# Design review: a nanobody against a Roseibium SnoaL-like protein

The target was a SnoaL-like protein from Roseibium: MNPPGKQITNGFNGRLEKRFQAFFYDWMFGDEMSPEQVLETYFDPGFTAVIDWHSLSRAEFGSRIKRMRQEAVVQNQVFHQMMEDGDRLFSMHELSGVSLASGKPFETFAIAYFEFNDNRLLRGYLNSVTKGDARDRDIASQH

Starting nanobody, numbered sequentially along the chain: QVQLQESGGGLVQAGGSLRLSCAASGNTSRIGMMGWYRQAPGKEREFVAAIRRIGETMYADSVKGRFTISRDNAKNTVYLQMNSLKPEDTAVYYCASIYRGYWGQGTQVTVSS

Predicted starting complex, target first:
Amino acid sequence: MNPPGKQITNGFNGRLEKRFQAFFYDWMFGDEMSPEQVLETYFDPGFTAVIDWHSLSRAEFGSRIKRMRQEAVVQNQVFHQMMEDGDRLFSMHELSGVSLASGKPFETFAIAYFEFNDNRLLRGYLNSVTKGDARDRDIASQH
Amino acid sequence: QVQLQESGGGLVQAGGSLRLSCAASGNTSRIGMMGWYRQAPGKEREFVAAIRRIGETMYADSVKGRFTISRDNAKNTVYLQMNSLKPEDTAVYYCASIYRGYWGQGTQVTVSS
Repeated sequence: MNPPGKQITNGFNGRLEKRFQAFFYDWMFGDEMSPEQVLETYFDPGFTAVIDWHSLSRAEFGSRIKRMRQEAVVQNQVFHQMMEDGDRLFSMHELSGVSLASGKPFETFAIAYFEFNDNRLLRGYLNSVTKGDARDRDIASQH
Repeated sequence: QVQLQESGGGLVQAGGSLRLSCAASGNTSRIGMMGWYRQAPGKEREFVAAIRRIGETMYADSVKGRFTISRDNAKNTVYLQMNSLKPEDTAVYYCASIYRGYWGQGTQVTVSS
């Protein structure tokens, strides 16, 4: 298991790029925000997503935010690529950590597209692949 | 720029208890979520417990109900109360600042049968 604290965010300084990085920080590493506060801070009231071919309402995604905190300790995050145009953001990133259910490491690669309303996520489309214990292969996509 | 110092390890009989401490010093702003990891001889380092600054706790299944993590934010110190210790808990225990990526030197815990 690799030591925690590998955060690679250099070179992505656009408005939405920084906002998305801040969301991940507050979600996965946050000192001060509850899952409910993360949802209210970063997500439009009309937010919907498609994650690994499953449509999620805002409420279902909020449950996912909460469950991920309860089921995993994310230790590292790497943004390989981010691009923005207007209110649209593309991200290719990975995260890794420990599943609390299996006690084993996991590593998730994601390719994602988002639309923002100002500083809040409005639509999301993500696909991800997770390596690790068989119990954890859908850790990042469960809702 | 942050130093983490563990203490409280030692030798204990199965069924016994130990309390580990980890004090953080240096630039401790935004030290964030703190955790305990352990490494037994010949095995990979594994997660034990973590605690966020807001008090939310997380435990590996193997220690749930036996170990309790806590923290004193004013002292930048995290604690691990280990009860009902088993020989398989024998390991070097490491404190970590998970966001900042800092590790302590480790403290040995040995549980004899």

The structures and the effect of each change were inferred from computational predictions, not measured.

## 1. p.Tyr99Phe

Looking at p.Tyr99Phe, the predicted binding verdict was strongly unfavorable. In CDR3, Tyr99 had rested against target Gln7, Tyr25 and Phe29. Phenylalanine removed only the hydroxyl, yet the mutant could not be placed reliably on the target. The original contacts did not explain so large a loss.

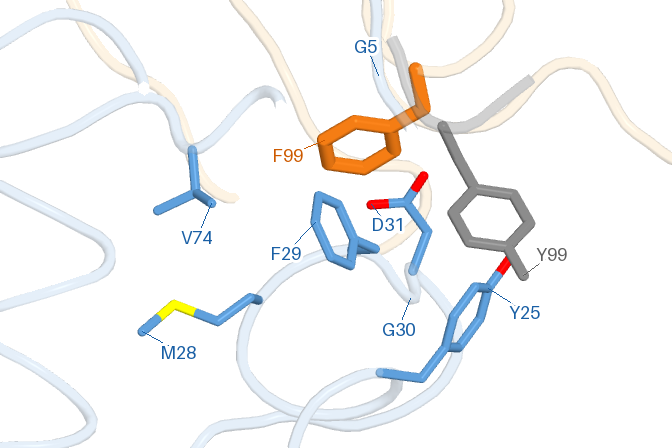
The p.Tyr99Phe site, with the old side chain gray, the new one orange and target residues, including Tyr25 and Phe29, blue. Throughout, dashed lines are the polar contacts of just the one model drawn; some don't hold up in repeat predictions, and the text doesn't count them.

## 2. p.Arg30Leu

Binding-wise, the p.Arg30Leu mutant was predicted to be impaired. Arg30 in CDR1 had both hydrogen-bonded to target Tyr25 and lain against it. Leucine, shorter and without a side-chain donor, made no lasting contact, which probably accounted for the decline.

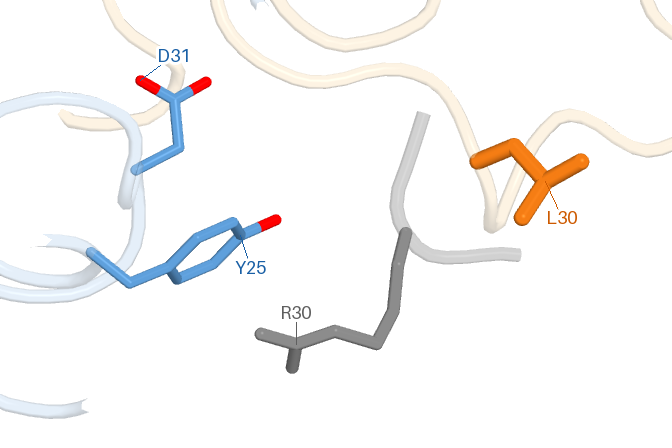
The p.Arg30Leu change beside target Tyr25 and Asp31.

## 3. p.Arg52Met

The p.Arg52Met change was judged highly detrimental to predicted binding. Arg52 in CDR2 had hydrogen-bonded to the backbone of target Met28 while touching target Arg69. Methionine removed that pairing of like charges, but no dependable binding mode emerged, suggesting that the hydrogen bond outweighed any repulsion. The starting design remained the parent sequence.

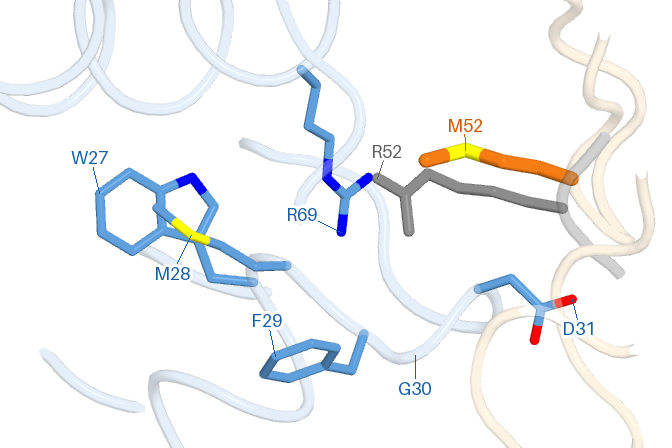
The p.Arg52Met change near target Met28, Gly30 and Arg69.

## 4. p.Arg100Phe

For p.Arg100Phe, the computed binding verdict was favorable. Arg100 in CDR3 had only grazed target Gly5, and phenylalanine brushed both Gly5 and Tyr25. Elsewhere, binder Tyr37 gained contact with target Pro4, and binder Arg52 and Ile54 gained hydrogen bonds to the backbones of target Gly30 and Asp31, respectively. Binder Arg30 stopped packing against target Tyr25. The benefit may therefore have come from a resettling of the interface. This mutant became the parent sequence.

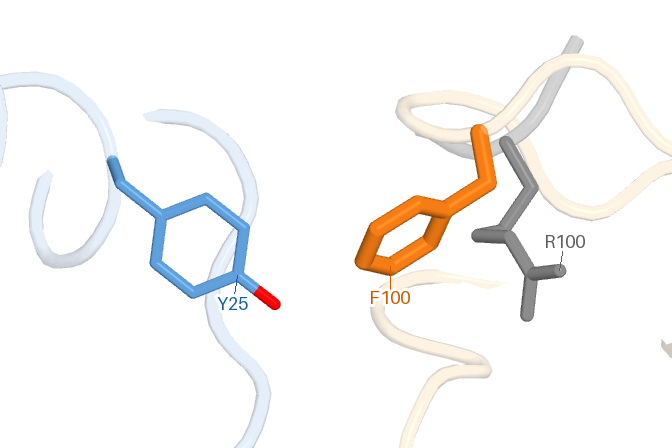
The p.Arg100Phe change beside target Tyr25.

## 5. p.Tyr99Val

In modelled binding, the p.Tyr99Val mutant was severely impaired. Valine still touched target Tyr25 and Phe29, but exchanged the packing and backbone hydrogen bond with target Gln7 for a backbone bond to Lys6. Despite new contacts elsewhere, binder Arg71 lost its salt bridge to target Asp31, and binder Ile98 left target Gln75. A small, branched side chain apparently could not stand in for the ring.

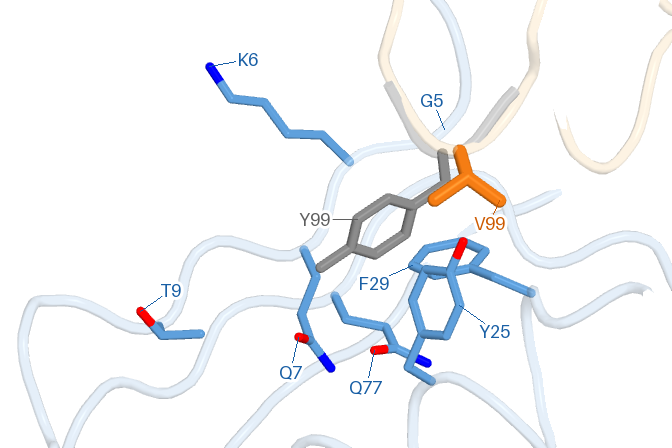
The p.Tyr99Val change among target Lys6, Gln7, Tyr25 and Phe29.

## 6. p.Ile31Leu and p.Tyr99Phe

Assessed together, p.Ile31Leu and p.Tyr99Phe were detrimental to predicted binding. Neither isoleucine nor leucine at CDR1 position 31 held a steady target contact. Binder Phe99 stayed against target Tyr25 and Phe29 but lost both the packing and the backbone hydrogen bond with Gln7. That loss may have mattered, although the two changes could not be separated. The parent sequence was kept.

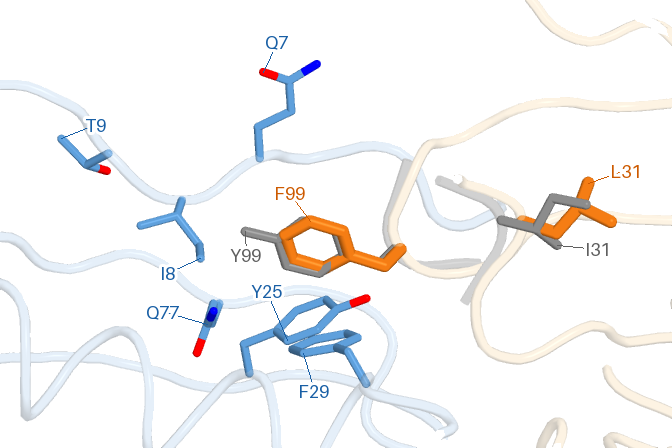
The p.Ile31Leu and p.Tyr99Phe changes, with target Gln7, Tyr25 and Phe29.

## 7. p.Met58Asn and p.Tyr99Phe

Looking at p.Met58Asn with p.Tyr99Phe, the predicted binding verdict was favorable. In CDR2, Asn58 preserved methionine's contacts with target Val73 and Leu100, and its amide added a hydrogen bond to the backbone of target Arg69. Binder Phe99 kept all of tyrosine's contacts, including those with target Gln7, while binder Asp61 lost a backbone bond to target Leu100.

The new hydrogen bond was a plausible source of the gain, but p.Met58Asn was never tested alone. Tolerance of Phe99 seemed to depend on the rest of the binder. Both changes entered the parent sequence.

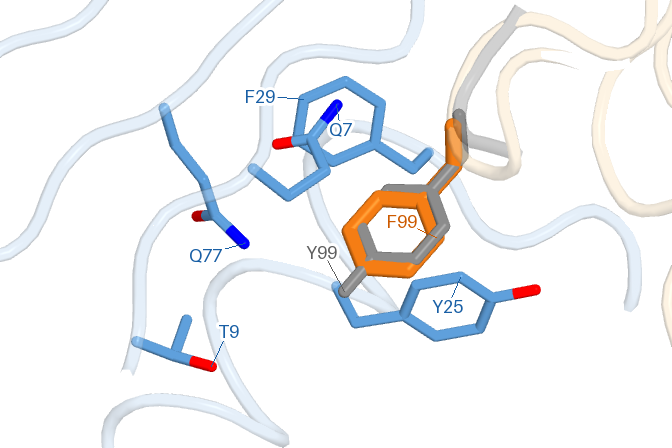
The p.Tyr99Phe change among target Gln7, Tyr25 and Phe29.

## 8. p.Ile54Arg and p.Glu56Val

Binding-wise, the mutant carrying p.Ile54Arg and p.Glu56Val was predicted to be greatly impaired. In CDR2, Ile54 had shared a backbone hydrogen bond with target Asp31 and leaned on Glu32, while binder Glu56 formed a salt bridge with target Arg69. No trustworthy complex was obtained. Valine could not maintain that bridge, which offered one explanation, but the added arginine may also have contributed.

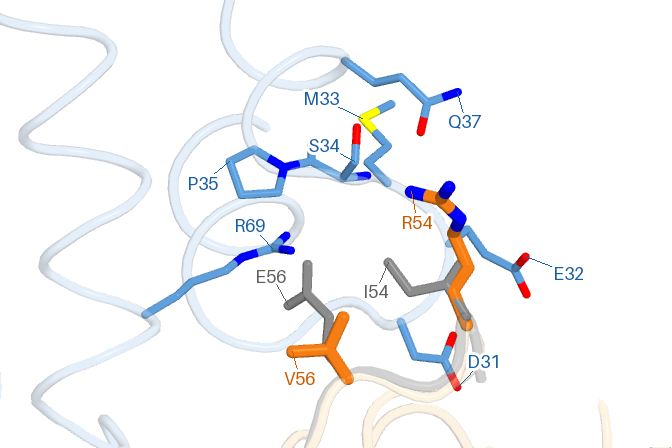
The p.Ile54Arg and p.Glu56Val changes overlaid on the parent's pose, near target Asp31, Glu32 and Arg69.

## 9. p.Met33Leu

The p.Met33Leu change was judged beneficial to computed binding. Met33 in CDR1 had made only glancing contacts with target Met28, Phe29, Asp31, Val73 and Val74. Leucine settled against target Phe29 and formed a backbone-to-backbone hydrogen bond with it, and binder Ile98 also reached that residue. The branched, less flexible side chain probably fitted this largely hydrophobic patch better. The change was carried into the parent sequence.

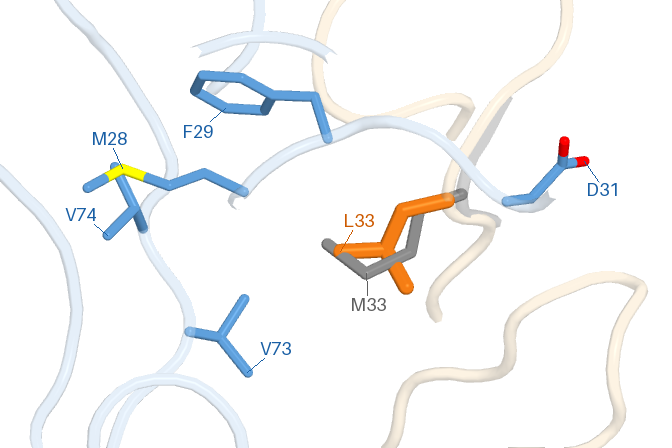
The p.Met33Leu change among target Met28, Phe29, Val73 and Val74.

## 10. p.Glu56Val and p.Phe99Asn

For p.Glu56Val with p.Phe99Asn, the modelled binding verdict was strongly unfavorable. The binder gave up both its salt bridge to target Arg69 and the ring that had lain against target Gln7, Tyr25 and Phe29, and its placement became uncertain. Small, polar asparagine seemed a poor partner for two aromatic residues, though either change could have been responsible.

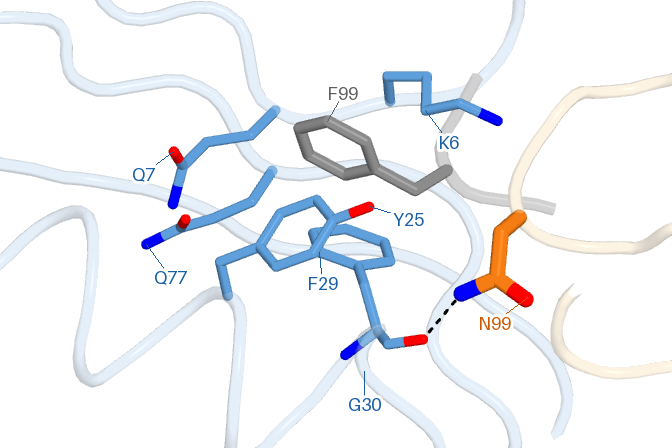
The p.Phe99Asn change near target Gln7, Tyr25 and Phe29.

## 11. p.Arg53His and p.Asn58Glu

In predicted binding, the mutant with p.Arg53His and p.Asn58Glu was severely impaired. Arg53 in CDR2 had formed salt bridges with target Asp31 and Glu32, which a shorter, mostly neutral histidine would struggle to keep. Glutamate at binder position 58 could not donate asparagine's hydrogen bond to the backbone of target Arg69. With no reliable structure for the mutant, both explanations stayed open.

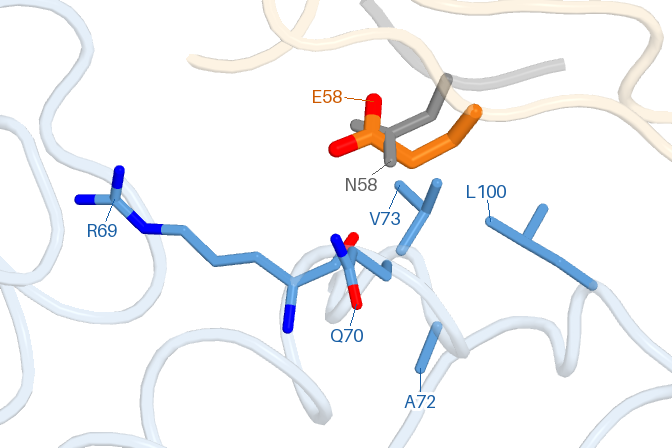
The p.Asn58Glu change near target Arg69, Val73 and Leu100.

## 12. p.Arg52Ser and p.Arg53Gly

Assessed as a pair, p.Arg52Ser and p.Arg53Gly were highly detrimental to expected binding. In the parent sequence, Arg52 hydrogen-bonded to the backbones of target Trp27, Met28 and Gly30, and binder Arg53 paired with target Asp31 and Glu32. Serine and glycine had neither the reach nor the charge for these roles, which probably explained why no convincing binding mode was found. Their separate effects were unresolved.

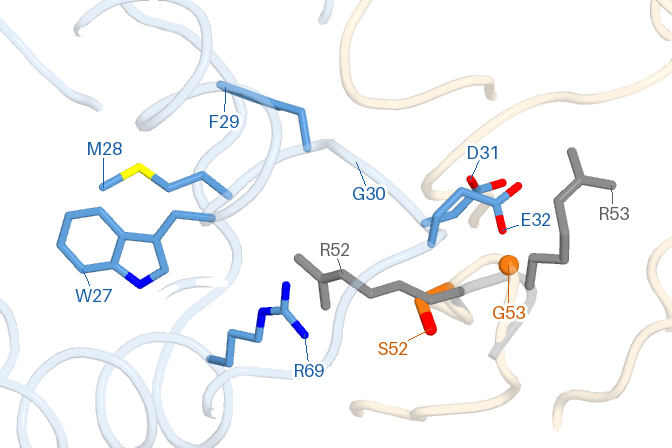
The p.Arg52Ser and p.Arg53Gly changes overlaid on the parent's pose, with target Trp27 through Glu32 and Arg69.

## 13. p.Ile98Thr and p.Gly101Pro

Looking at p.Ile98Thr with p.Gly101Pro, both in CDR3, the predicted binding verdict was strongly unfavorable. Thr98 kept the backbone bond to target Gly5 and added a hydrogen bond to the backbone of target Phe29, but lost isoleucine's packing against target Pro4, Phe29 and Gln75. Binder Pro101 met target Pro3, whereas glycine had skimmed Pro4 and Gly5.

Binder Leu33 and Tyr37 also lost packing against target Phe29 and Gln75, respectively, and binder Phe99 lost its bond to target Gln7. Either reduced hydrophobic bulk or a stiffened loop could have caused this wider loosening.

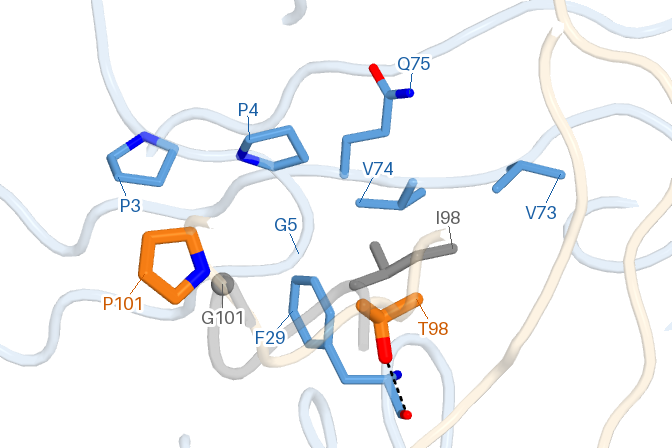
The p.Ile98Thr and p.Gly101Pro changes near target Pro3, Pro4, Phe29 and Gln75.

## 14. p.Gly32Pro and p.Tyr59Trp

Binding-wise, the mutant combining p.Gly32Pro and p.Tyr59Trp was computed to be greatly impaired. In CDR1, Pro32 pressed against target Tyr25 and Asp31, which glycine had scarcely reached. CDR2 position 59 only grazed target Leu100 with either ring.

Binder Tyr37 and Glu44 gained contacts with target Met1. However, binder Arg52 lost its bond to target Trp27 and its packing against Asp31, and binder Arg53 lost its backbone bond to that aspartate. Proline may have disturbed the neighboring arginines, although its effect was not isolated.

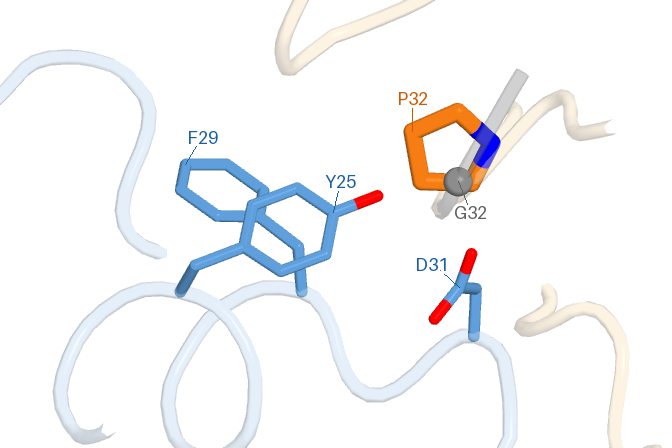
The p.Gly32Pro change beside target Tyr25, Phe29 and Asp31.

## 15. p.Glu56Leu

The p.Glu56Leu change was judged highly detrimental to predicted binding. Leucine removed the CDR2 salt bridge to target Arg69, and the mutant had no well-defined position on the target. This single change agreed with both p.Glu56Val mutants and suggested that the negative charge mattered, perhaps also because it offset the closeness of binder Arg52 to target Arg69.

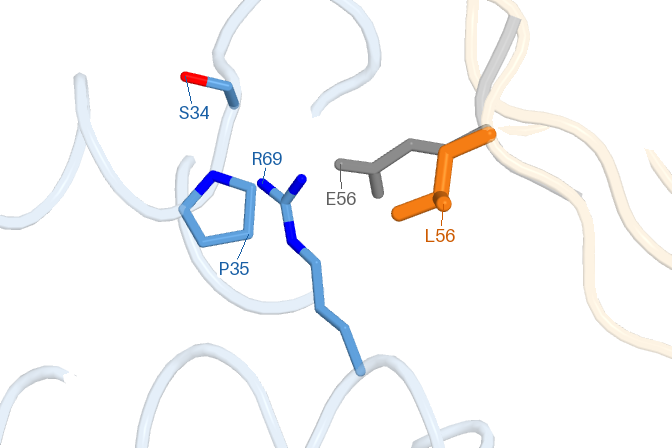
The p.Glu56Leu change overlaid on the parent's pose, near target Ser34, Pro35 and Arg69.

## The final design and what the predictions favored

Mutant 9 was the best design overall, carrying p.Met33Leu, p.Met58Asn, p.Tyr99Phe and p.Arg100Phe. Its predicted binding was far better than that of the starting nanobody, and its interface was modelled with confidence.

Final sequence: QVQLQESGGGLVQAGGSLRLSCAASGNTSRIGLMGWYRQAPGKEREFVAAIRRIGETNYADSVKGRFTISRDNAKNTVYLQMNSLKPEDTAVYYCASIFFGYWGQGTQVTVSS

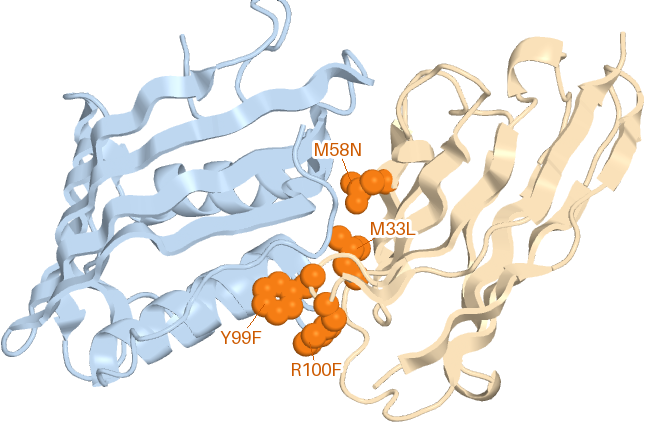
The whole final complex, with the target pale blue, the binder pale orange and the side chains that differ from the start as orange spheres.

In CDR2, the predictions favored charged and polar side chains: Arg52 to bond to the target backbone at Trp27, Met28 and Gly30, Arg53 to meet target Asp31 and Glu32, and Glu56 to pair with target Arg69. Binder Asn58 supplied a donor for the backbone of that same arginine, although the evidence for positions 53 and 58 came only from paired changes.

Around target Tyr25 and Phe29, they favored hydrophobic binder residues: Leu33, Ile98, an aromatic ring at 99, and Phe100, which rested against target Tyr25 in the final complex. The binder's framework also contributed, though it was never varied, with Tyr37 and Trp103 at target Pro4, Phe47 on target Val73, Val98 and Leu100, and Arg71 paired with target Asp31.

The predictions argued against aliphatic replacements for binder Arg30, Arg52 or Glu56, and against small side chains at position 99. They also gave reason for caution with Arg54, Thr98, Trp59 and prolines at binder positions 32 and 101, each seen only in an unfavorable pair.